# Reading a nanobody interface on a PHD finger protein

The target, a PHD finger family protein from Klebsormidium nitens: MGGKKQKEFKDIPEYHINGQEGEDTTVKVGDCVIMRPDAGELPYIGKVEKLFVAGEGKKQEKIKARWYYRPSEAKGGRRAFHGKAELFLSDHYDEVWAEAIMGKCRVHSFKKYIQMEDLGENDFYCRFEYKAQTGAFVPDKVAVYCLCEMPYNPDDPMVQCEKCRDWYHLKCVNLTKSTVRKLEVFFCDLCQKEPQETVESGDENARS

The starting binder, a nanobody: EVQLVESGGGLVQAGGSLRLSCVASGIDLGDNLYAWYRQPPGNERDWVATIYLDFPDDADSVKGRFTVSRDNAKNTLYLQMNSLEPEDTATYYCWDRDTKIWGQGTLVTVSS

Co-folded model of the target and the binder:
Amino acid sequence: MGGKKQKEFKDIPEYHINGQEGEDTTVKVGDCVIMRPDAGELPYIGKVEKLFVAGEGKKQEKIKARWYYRPSEAKGGRRAFHGKAELFLSDHYDEVWAEAIMGKCRVHSFKKYIQMEDLGENDFYCRFEYKAQTGAFVPDKVAVYCLCEMPYNPDDPMVQCEKCRDWYHLKCVNLTKSTVRKLEVFFCDLCQKEPQETVESGDENARS
Amino acid sequence: EVQLVESGGGLVQAGGSLRLSCVASGIDLGDNLYAWYRQPPGNERDWVATIYLDFPDDADSVKGRFTVSRDNAKNTLYLQMNSLEPEDTATYYCWDRDTKIWGQGTLVTVSS
Repeated sequence: MGGKKQKEFKDIPEYHINGQEGEDTTVKVGDCVIMRPDAGELPYIGKVEKLFVAGEGKKQEKIKARWYYRPSEAKGGRRAFHGKAELFLSDHYDEVWAEAIMGKCRVHSFKKYIQMEDLGENDFYCRFEYKAQTGAFVPDKVAVYCLCEMPYNPDDPMVQCEKCRDWYHLKCVNLTKSTVRKLEVFFCDLCQKEPQETVESGDENARS
Repeated sequence: EVQLVESGGGLVQAGGSLRLSCVASGIDLGDNLYAWYRQPPGNERDWVATIYLDFPDDADSVKGRFTVSRDNAKNTLYLQMNSLEPEDTATYYCWDRDTKIWGQGTLVTVSS
């Protein structure tokens, strides 16, 4: 008579990091976790898709993780519009031991992240899914701004034109944080030069 | 330019404690890995501890005795060394993974 074969993994509601109680040390499905790496490597960041016990005993807790990639970890490398807190949600899944969890972090939608006021060091954002085998991004098109026509980077300050409502990088319009702070309103070069009536009647032939 | 400057080294008796500091300039501490390494006299540089965000990790040889931390407001990394042993004698360096920059080191001597 052979031993009983355990075909089912038992889902569990939570995992306590180092046996500690508390919101910051209790992991549940849907949470984002930081996983212990090899020495000298950056930790892995993953979303907990499943939390379960495999085999015998409760000391064999595991998660099914869906990995986030940092821009530097993805094909093509970090682009200028990628923020310091930006992550890509990959299609790369692993089952790993829960004991490798170092702690929790928060990965927000991009829309929520740029509206939040009290961001900490453990706050990240994600606006792209990343296909790990091909290097493709979803979406592959995003809104662009400024004369440089680049996507928004929350770490690269911008100012909005009060007339055209487009956003401009301070350096692209030759402003600094100190100079823009002193402005009540900003108008871009085109909106500052927009003629009204007299330009049309007075000097129409001289237009280049 | 990026610079790391260690301080806090010195002579200490076995069983004693010491706190090392590493002040960063030219960068702000962030989503990056920072590490402490040490070089015993006549030997290669060995990994001691790392910190990522507020999550530390340490080598088996110093497990439970050394604690790495960081203070972003002061742009400073710390290494708290407790229960020091003569084999902990070394020059201690901090390291920034993104820039690959090392500090100049601070000497720790642990006497019997």

Numbering runs sequentially along each chain, without antibody conventions. All structures and binding changes here are computed, not measured.

## The site

The target offers a hydrophobic patch of Ile34, Leu42, Pro43, Met102 and Phe124, bordered by charged and polar loop residues. The binder initially meets it with Leu33 of CDR1 and Tyr52, Leu53 and Phe55 of CDR2. Nearby, the binder's framework residues Arg70 and Asn72 engage target Glu121. Every change below is to the binder.

## CDR2 and its neighbors

Step 1 is Gly30Arg/Asp54Thr. Gly30 has no steady contact, and Asp54 only grazes target Asn122. The pair ranks better and becomes the current lead. Thr54 packs against target Glu121 and hydrogen-bonds to Asn122, while Arg30 brushes Glu121. Removing a negative charge beside a glutamate plausibly helps, though either change could contribute.

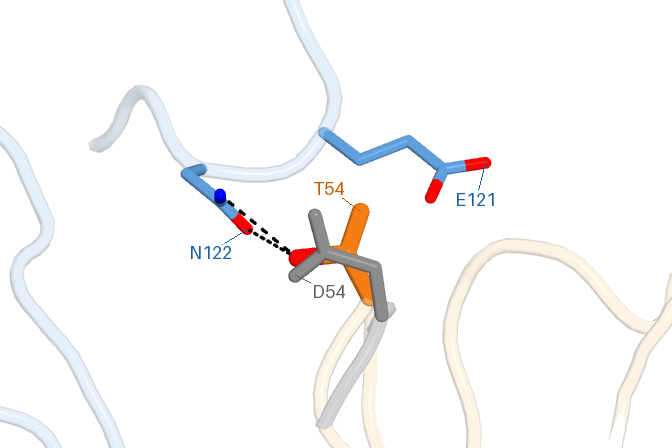
Asp54Thr beside target Glu121 and Asn122, with the old side chain gray, the new one orange and target residues blue. The close-ups each come from a single predicted structure, whose polar contacts are dashed; the text goes by what most predictions agree on, which may be fewer bonds.

Step 2 tries Tyr52His/Arg97Ser. Tyr52 lies against target Ile34, Leu42 and Pro43 and hydrogen-bonds to target Arg70. Arg97, in CDR3, contacts the target's Gly40–Leu42 stretch, including a salt bridge to Glu41. Predicted affinity falls sharply. No reliable binding arrangement emerges, perhaps because histidine covers less hydrophobic surface.

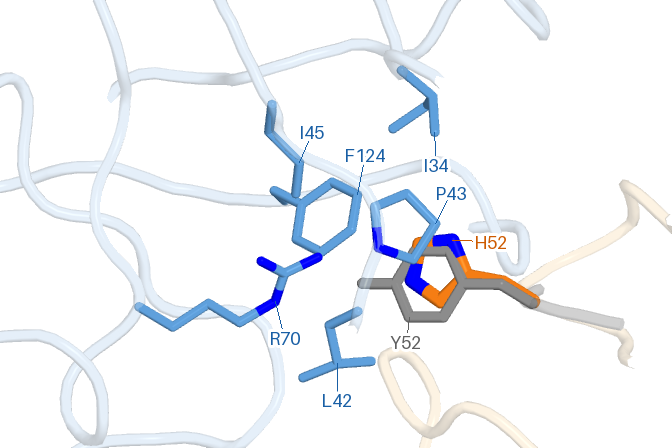
Tyr52His among target Ile34, Leu42, Pro43 and Arg70.

In step 3, Phe55Thr/Pro56Tyr/Asp57Tyr, three neighbors change. Phe55 rests on target Ile34, Met102, Gly103 and Asn122, Pro56 skims Met102, and Asp57 pairs with Arg36. The result is a large predicted loss. The binder's placement becomes uncertain, and the missing phenyl ring is one suspect among several.

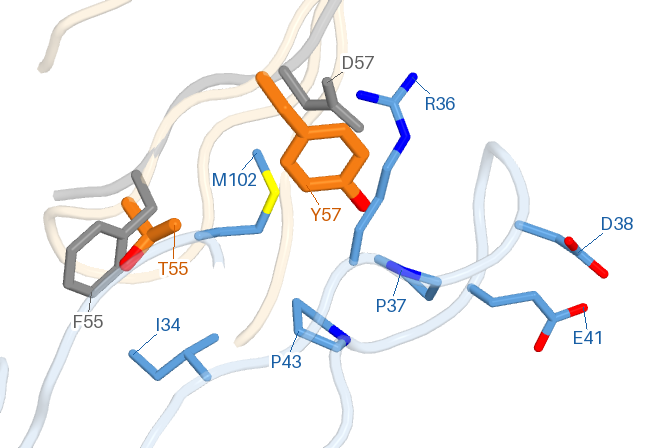
Phe55Thr and Asp57Tyr near target Ile34, Arg36 and Met102.

Step 4, Tyr52Phe/Phe55Thr, alters the two aromatics that share target Ile34. It ranks worse. The binder docks differently, with Phe52 against target Phe110, Ile114 and Tyr152 and Thr55 making no steady contact. The original pair probably helps specify the site.

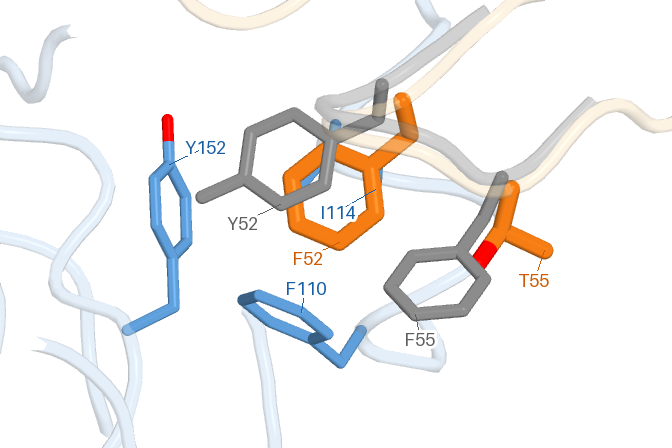
Tyr52Phe/Phe55Thr with target Phe110, Ile114 and Tyr152, the old binder laid onto the new pose.

Step 5 combines Leu33Gln/Tyr52Met/Arg97Tyr, replacing three residues that all touch target Leu42. Computed binding goes down steeply. The model cannot place the binder with confidence; disturbing so much of the cover over one leucine may be why.

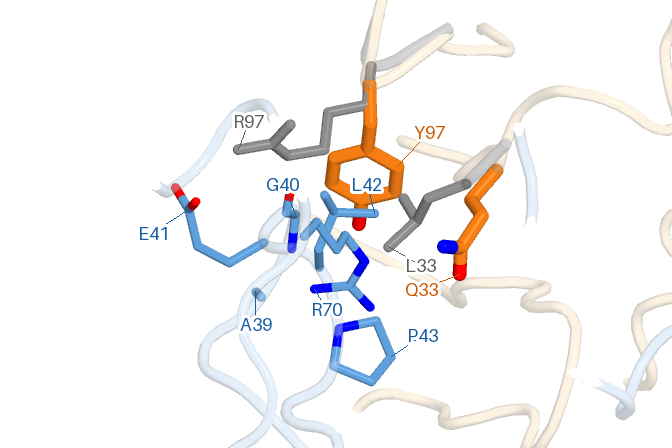
Arg97Tyr and Leu33Gln near target Glu41 and Leu42, the variant laid onto the earlier pose.

## Around the target's Gly40–Leu42 loop

Step 6 is Arg97Glu/Thr99Asn. Arg97 holds its salt bridge to target Glu41 and a hydrogen bond to the Gly40 backbone, while Thr99 has no steady partner. Predicted affinity rises, making this the current lead. Glu97 packs on target Leu42 alone, Asn99 stays free, and binder Trp47 replaces Trp95 against Gly40. These contacts do not explain the gain, but the salt bridge appears dispensable.

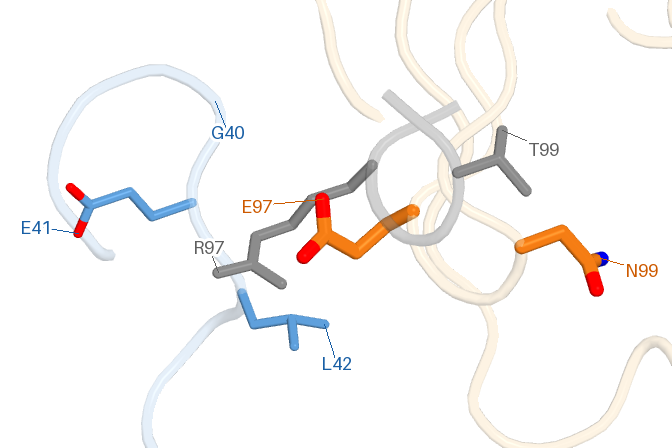
Arg97Glu/Thr99Asn with target Gly40, Glu41 and Leu42.

Step 7 makes Asp28Thr/Phe55Val. Asp28 lightly touches target Lys84, and Phe55 spans Ile34, Met102, Gly103 and Asn122. The combination is computed to be unfavorable. Thr28 has no steady contact and Val55 keeps only Met102, suggesting that valine is too short for this surface.

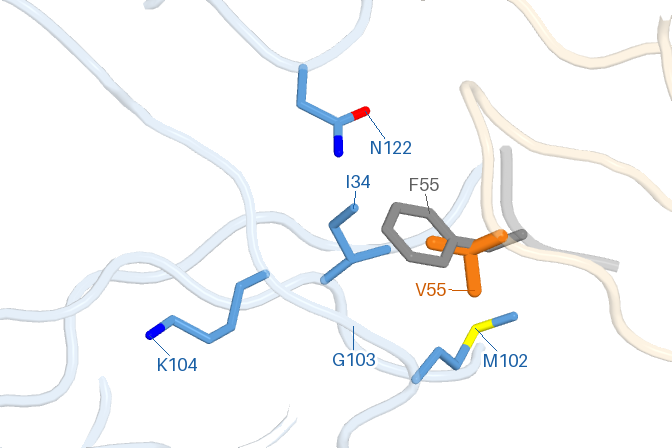
Phe55Val facing target Ile34, Met102, Gly103 and Asn122.

Step 8, Leu33Ala/Pro56Arg, replaces the leucine on target Leu42 and the proline at the edge of Met102. It ranks far worse. Ala33 still reaches Leu42 and Arg56 finds no lasting partner, but the binder shifts: Tyr52 and Phe55 both leave target Ile34, with Phe55 sliding onto Pro37 and Pro43. Leucine's bulk or proline's rigidity may keep the aromatics aligned.

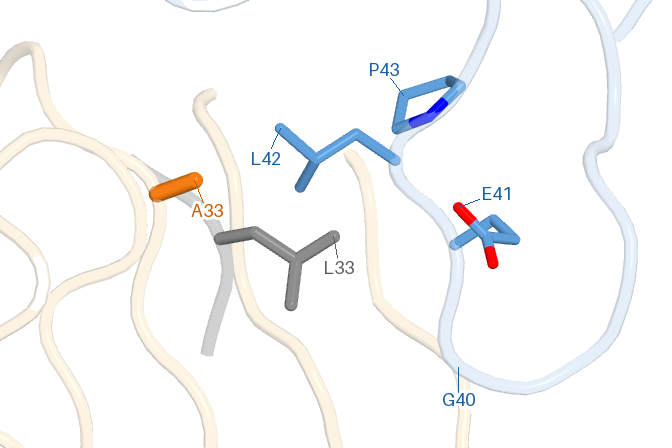
Leu33Ala beside target Glu41, Leu42 and Pro43.

Step 9 introduces Leu33Arg/Tyr52Lys, where both old residues pack against target Leu42. A large predicted loss follows. No dependable pose is found, and two positive charges are probably a poor match for a hydrophobic patch beside target Arg70.

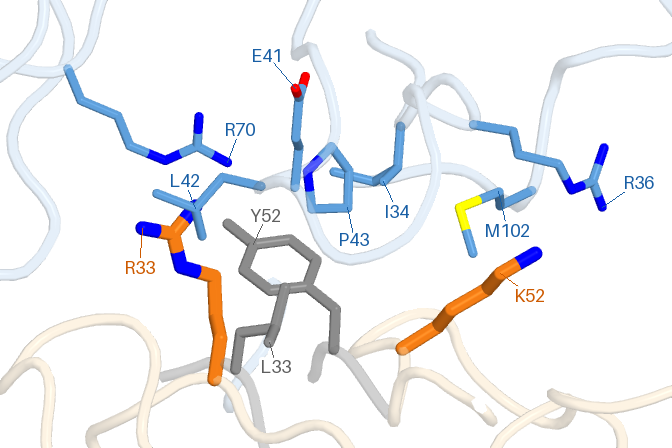
Tyr52Lys/Leu33Arg near target Ile34, Leu42 and Arg70, the variant laid onto the earlier pose.

## The polar rim

Step 10 is Asp28Lys/Thr54Tyr. Here Asp28 grazes target Lys84, and Thr54 sits in light contact with Glu121 and Asn122. Computed binding drops markedly. Lys28 has no steady contact, Tyr54 packs on Asn122, and binder Leu53 now meets Glu121. The contacts leave the size of the loss unexplained, though tyrosine may be too bulky here.

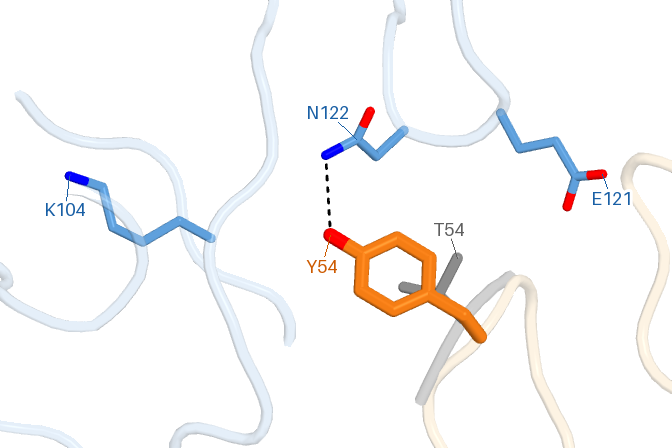
Thr54Tyr beside target Lys104, Glu121 and Asn122.

Step 11 tests Asp31Gly/Thr50Gln. Asp31 leans on target Lys84, and Thr50 just reaches Gly40. The pair brings a predicted gain and takes over as the current lead. Gly31 gives up the steady contact, while Gln50 hydrogen-bonds to the backbone of target Gly40 and Glu41. The longer amide side chain likely reaches groups that threonine cannot, although its effect is not isolated.

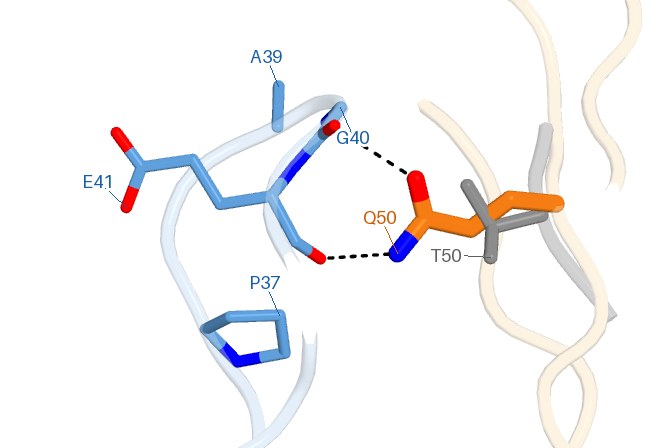
Thr50Gln alongside target Ala39, Gly40 and Glu41.

In step 12, Arg30Gln/Thr54Val, Arg30 starts against target Glu121 and Thr54 hydrogen-bonded to Asn122. The variant ranks much worse. Its docking is uncertain. Valine has threonine's shape without the hydroxyl, so a lost hydrogen bond could matter, as could the lost positive charge near Glu121.

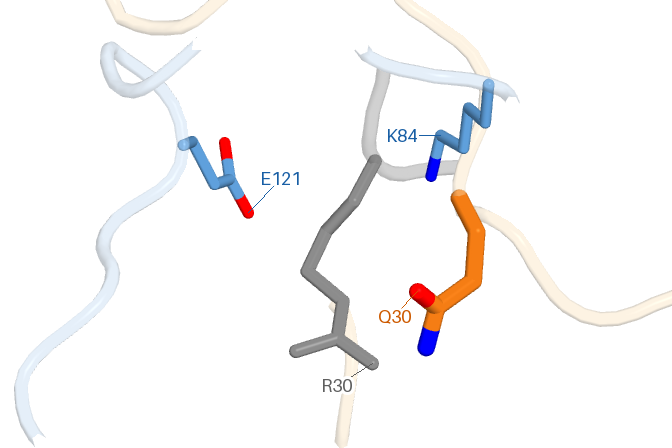
Arg30Gln with target Lys84 and Glu121.

## Across the hydrophobic patch

Step 13 is Tyr52Trp/Leu53His/Asp57Gln. Tyr52 contacts target Leu42, Pro43 and Arg70, Leu53 rests on Phe124, and Asp57 touches Met102 and forms a salt bridge with Arg36. Computed binding goes up, and all three changes enter the current lead.

Trp52 gives up the hydrogen bond to target Arg70 but spans Ile34, Leu42, Pro43, Ile45 and Phe124. His53 keeps Phe124 and hydrogen-bonds to the Glu121 backbone, while Gln57 trades the salt bridge for a bond to the Pro37 backbone. Broader hydrophobic coverage and new backbone bonds may share the credit.

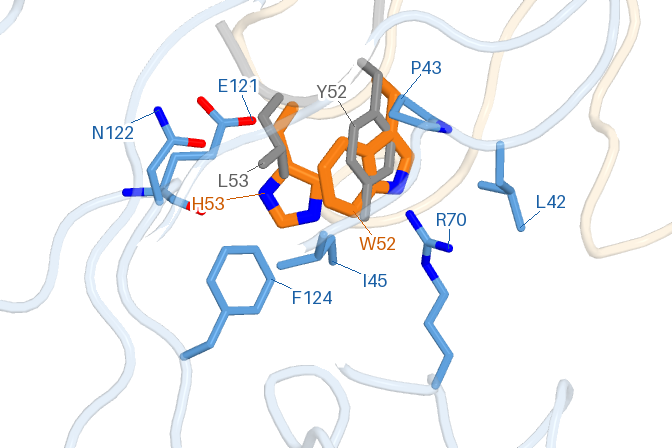
Tyr52Trp and Leu53His among target Leu42, Pro43, Ile45, Glu121 and Phe124.

Step 14 applies Gly31Leu/Thr54Ile/Phe55Leu. Gly31 skims target Lys84, Thr54 bonds to Asn122, and Phe55 covers the surface around Met102. Predicted affinity falls a long way. No trustworthy pose remains, which suggests that aliphatic side chains cannot stand in for the hydroxyl, the flat ring or the flexible glycine, though these effects cannot be separated.

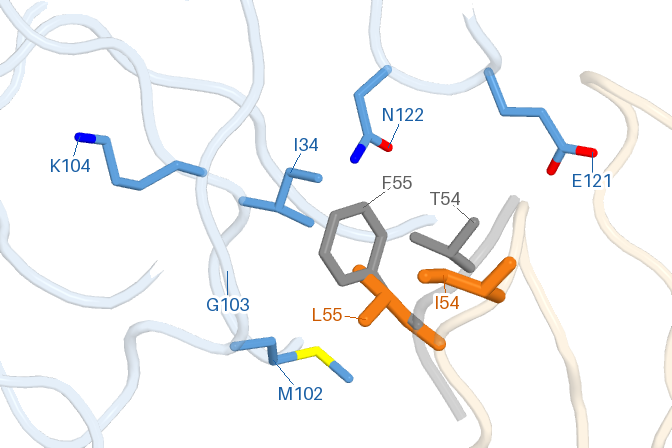
Phe55Leu and Thr54Ile near target Ile34, Met102, Glu121 and Asn122.

Step 15 is Leu33Ser/Thr54Pro/Gln57Asn. Leu33 packs against target Glu41 and Leu42, while Thr54 and Gln57 hydrogen-bond to Asn122 and the Pro37 backbone, respectively. The set is computed to be strongly unfavorable. The binder has no well-defined placement. Serine offers little packing, proline cannot donate a hydrogen bond, and asparagine may fall short of Pro37.

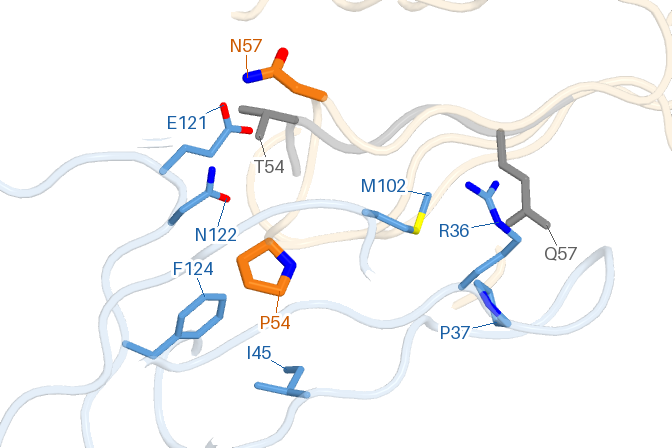
Gln57Asn and Thr54Pro near target Pro37, Glu121 and Asn122, the variant laid onto the earlier pose.

Step 16 makes Phe55Asn/Asp98Glu. Phe55 has its four target partners, Ile34, Met102, Gly103 and Asn122, and Asp98 brushes Lys84. The outcome is a large predicted loss. Asn55 retains only Ile34 and Glu98 has no steady contact, so reduced packing at position 55 is the likelier cause.

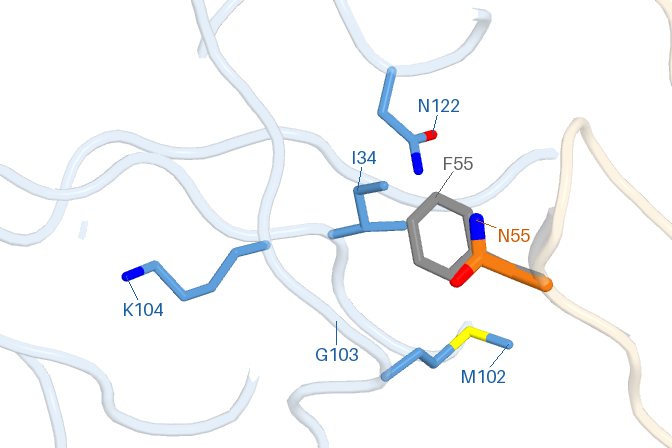
Phe55Asn facing target Ile34, Met102, Gly103 and Asn122.

## The whole interface

The best design is the lead from step 13, which also carries the changes of steps 1, 6 and 11. It ranks far better than the start, with a confidently predicted interface.

Its sequence: EVQLVESGGGLVQAGGSLRLSCVASGIDLRGNLYAWYRQPPGNERDWVAQIWHTFPQDADSVKGRFTVSRDNAKNTLYLQMNSLEPEDTATYYCWDEDNKIWGQGTLVTVSS

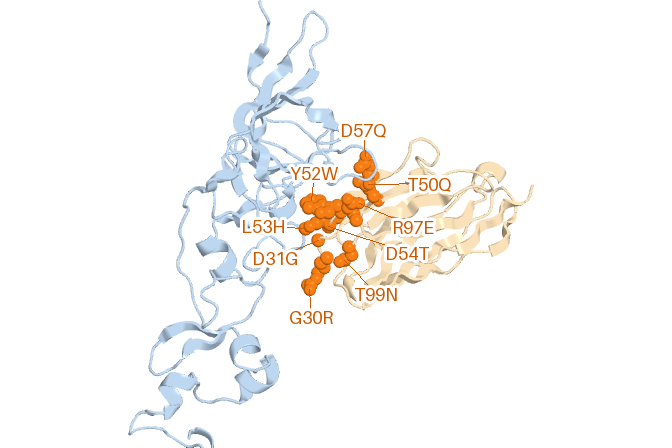
The final complex, with the target pale blue, the binder pale orange and side chains that differ from the start as orange spheres.

The predictions favor a hydrophobic core of three binder residues: tryptophan at 52 across target Ile34, Leu42, Pro43, Ile45 and Phe124, phenylalanine at 55 over Ile34, Met102 and Gly103, and leucine at 33 against Leu42. Around it they favor polar side chains with the right reach. Gln50, His53 and Gln57 bond to the target's backbone, Thr54 bonds to Asn122, and the binder's Arg70 and Asn72 hold target Glu121. The starting salt bridges from positions 57 and, later, 97 appear replaceable.

The predictions disfavor smaller or charged residues at 33 and 52, polar substitutes at 33, loss of the ring at 55, and bulky or nonpolar residues at 54. Because every step combines changes, these preferences are inferences from recurring patterns.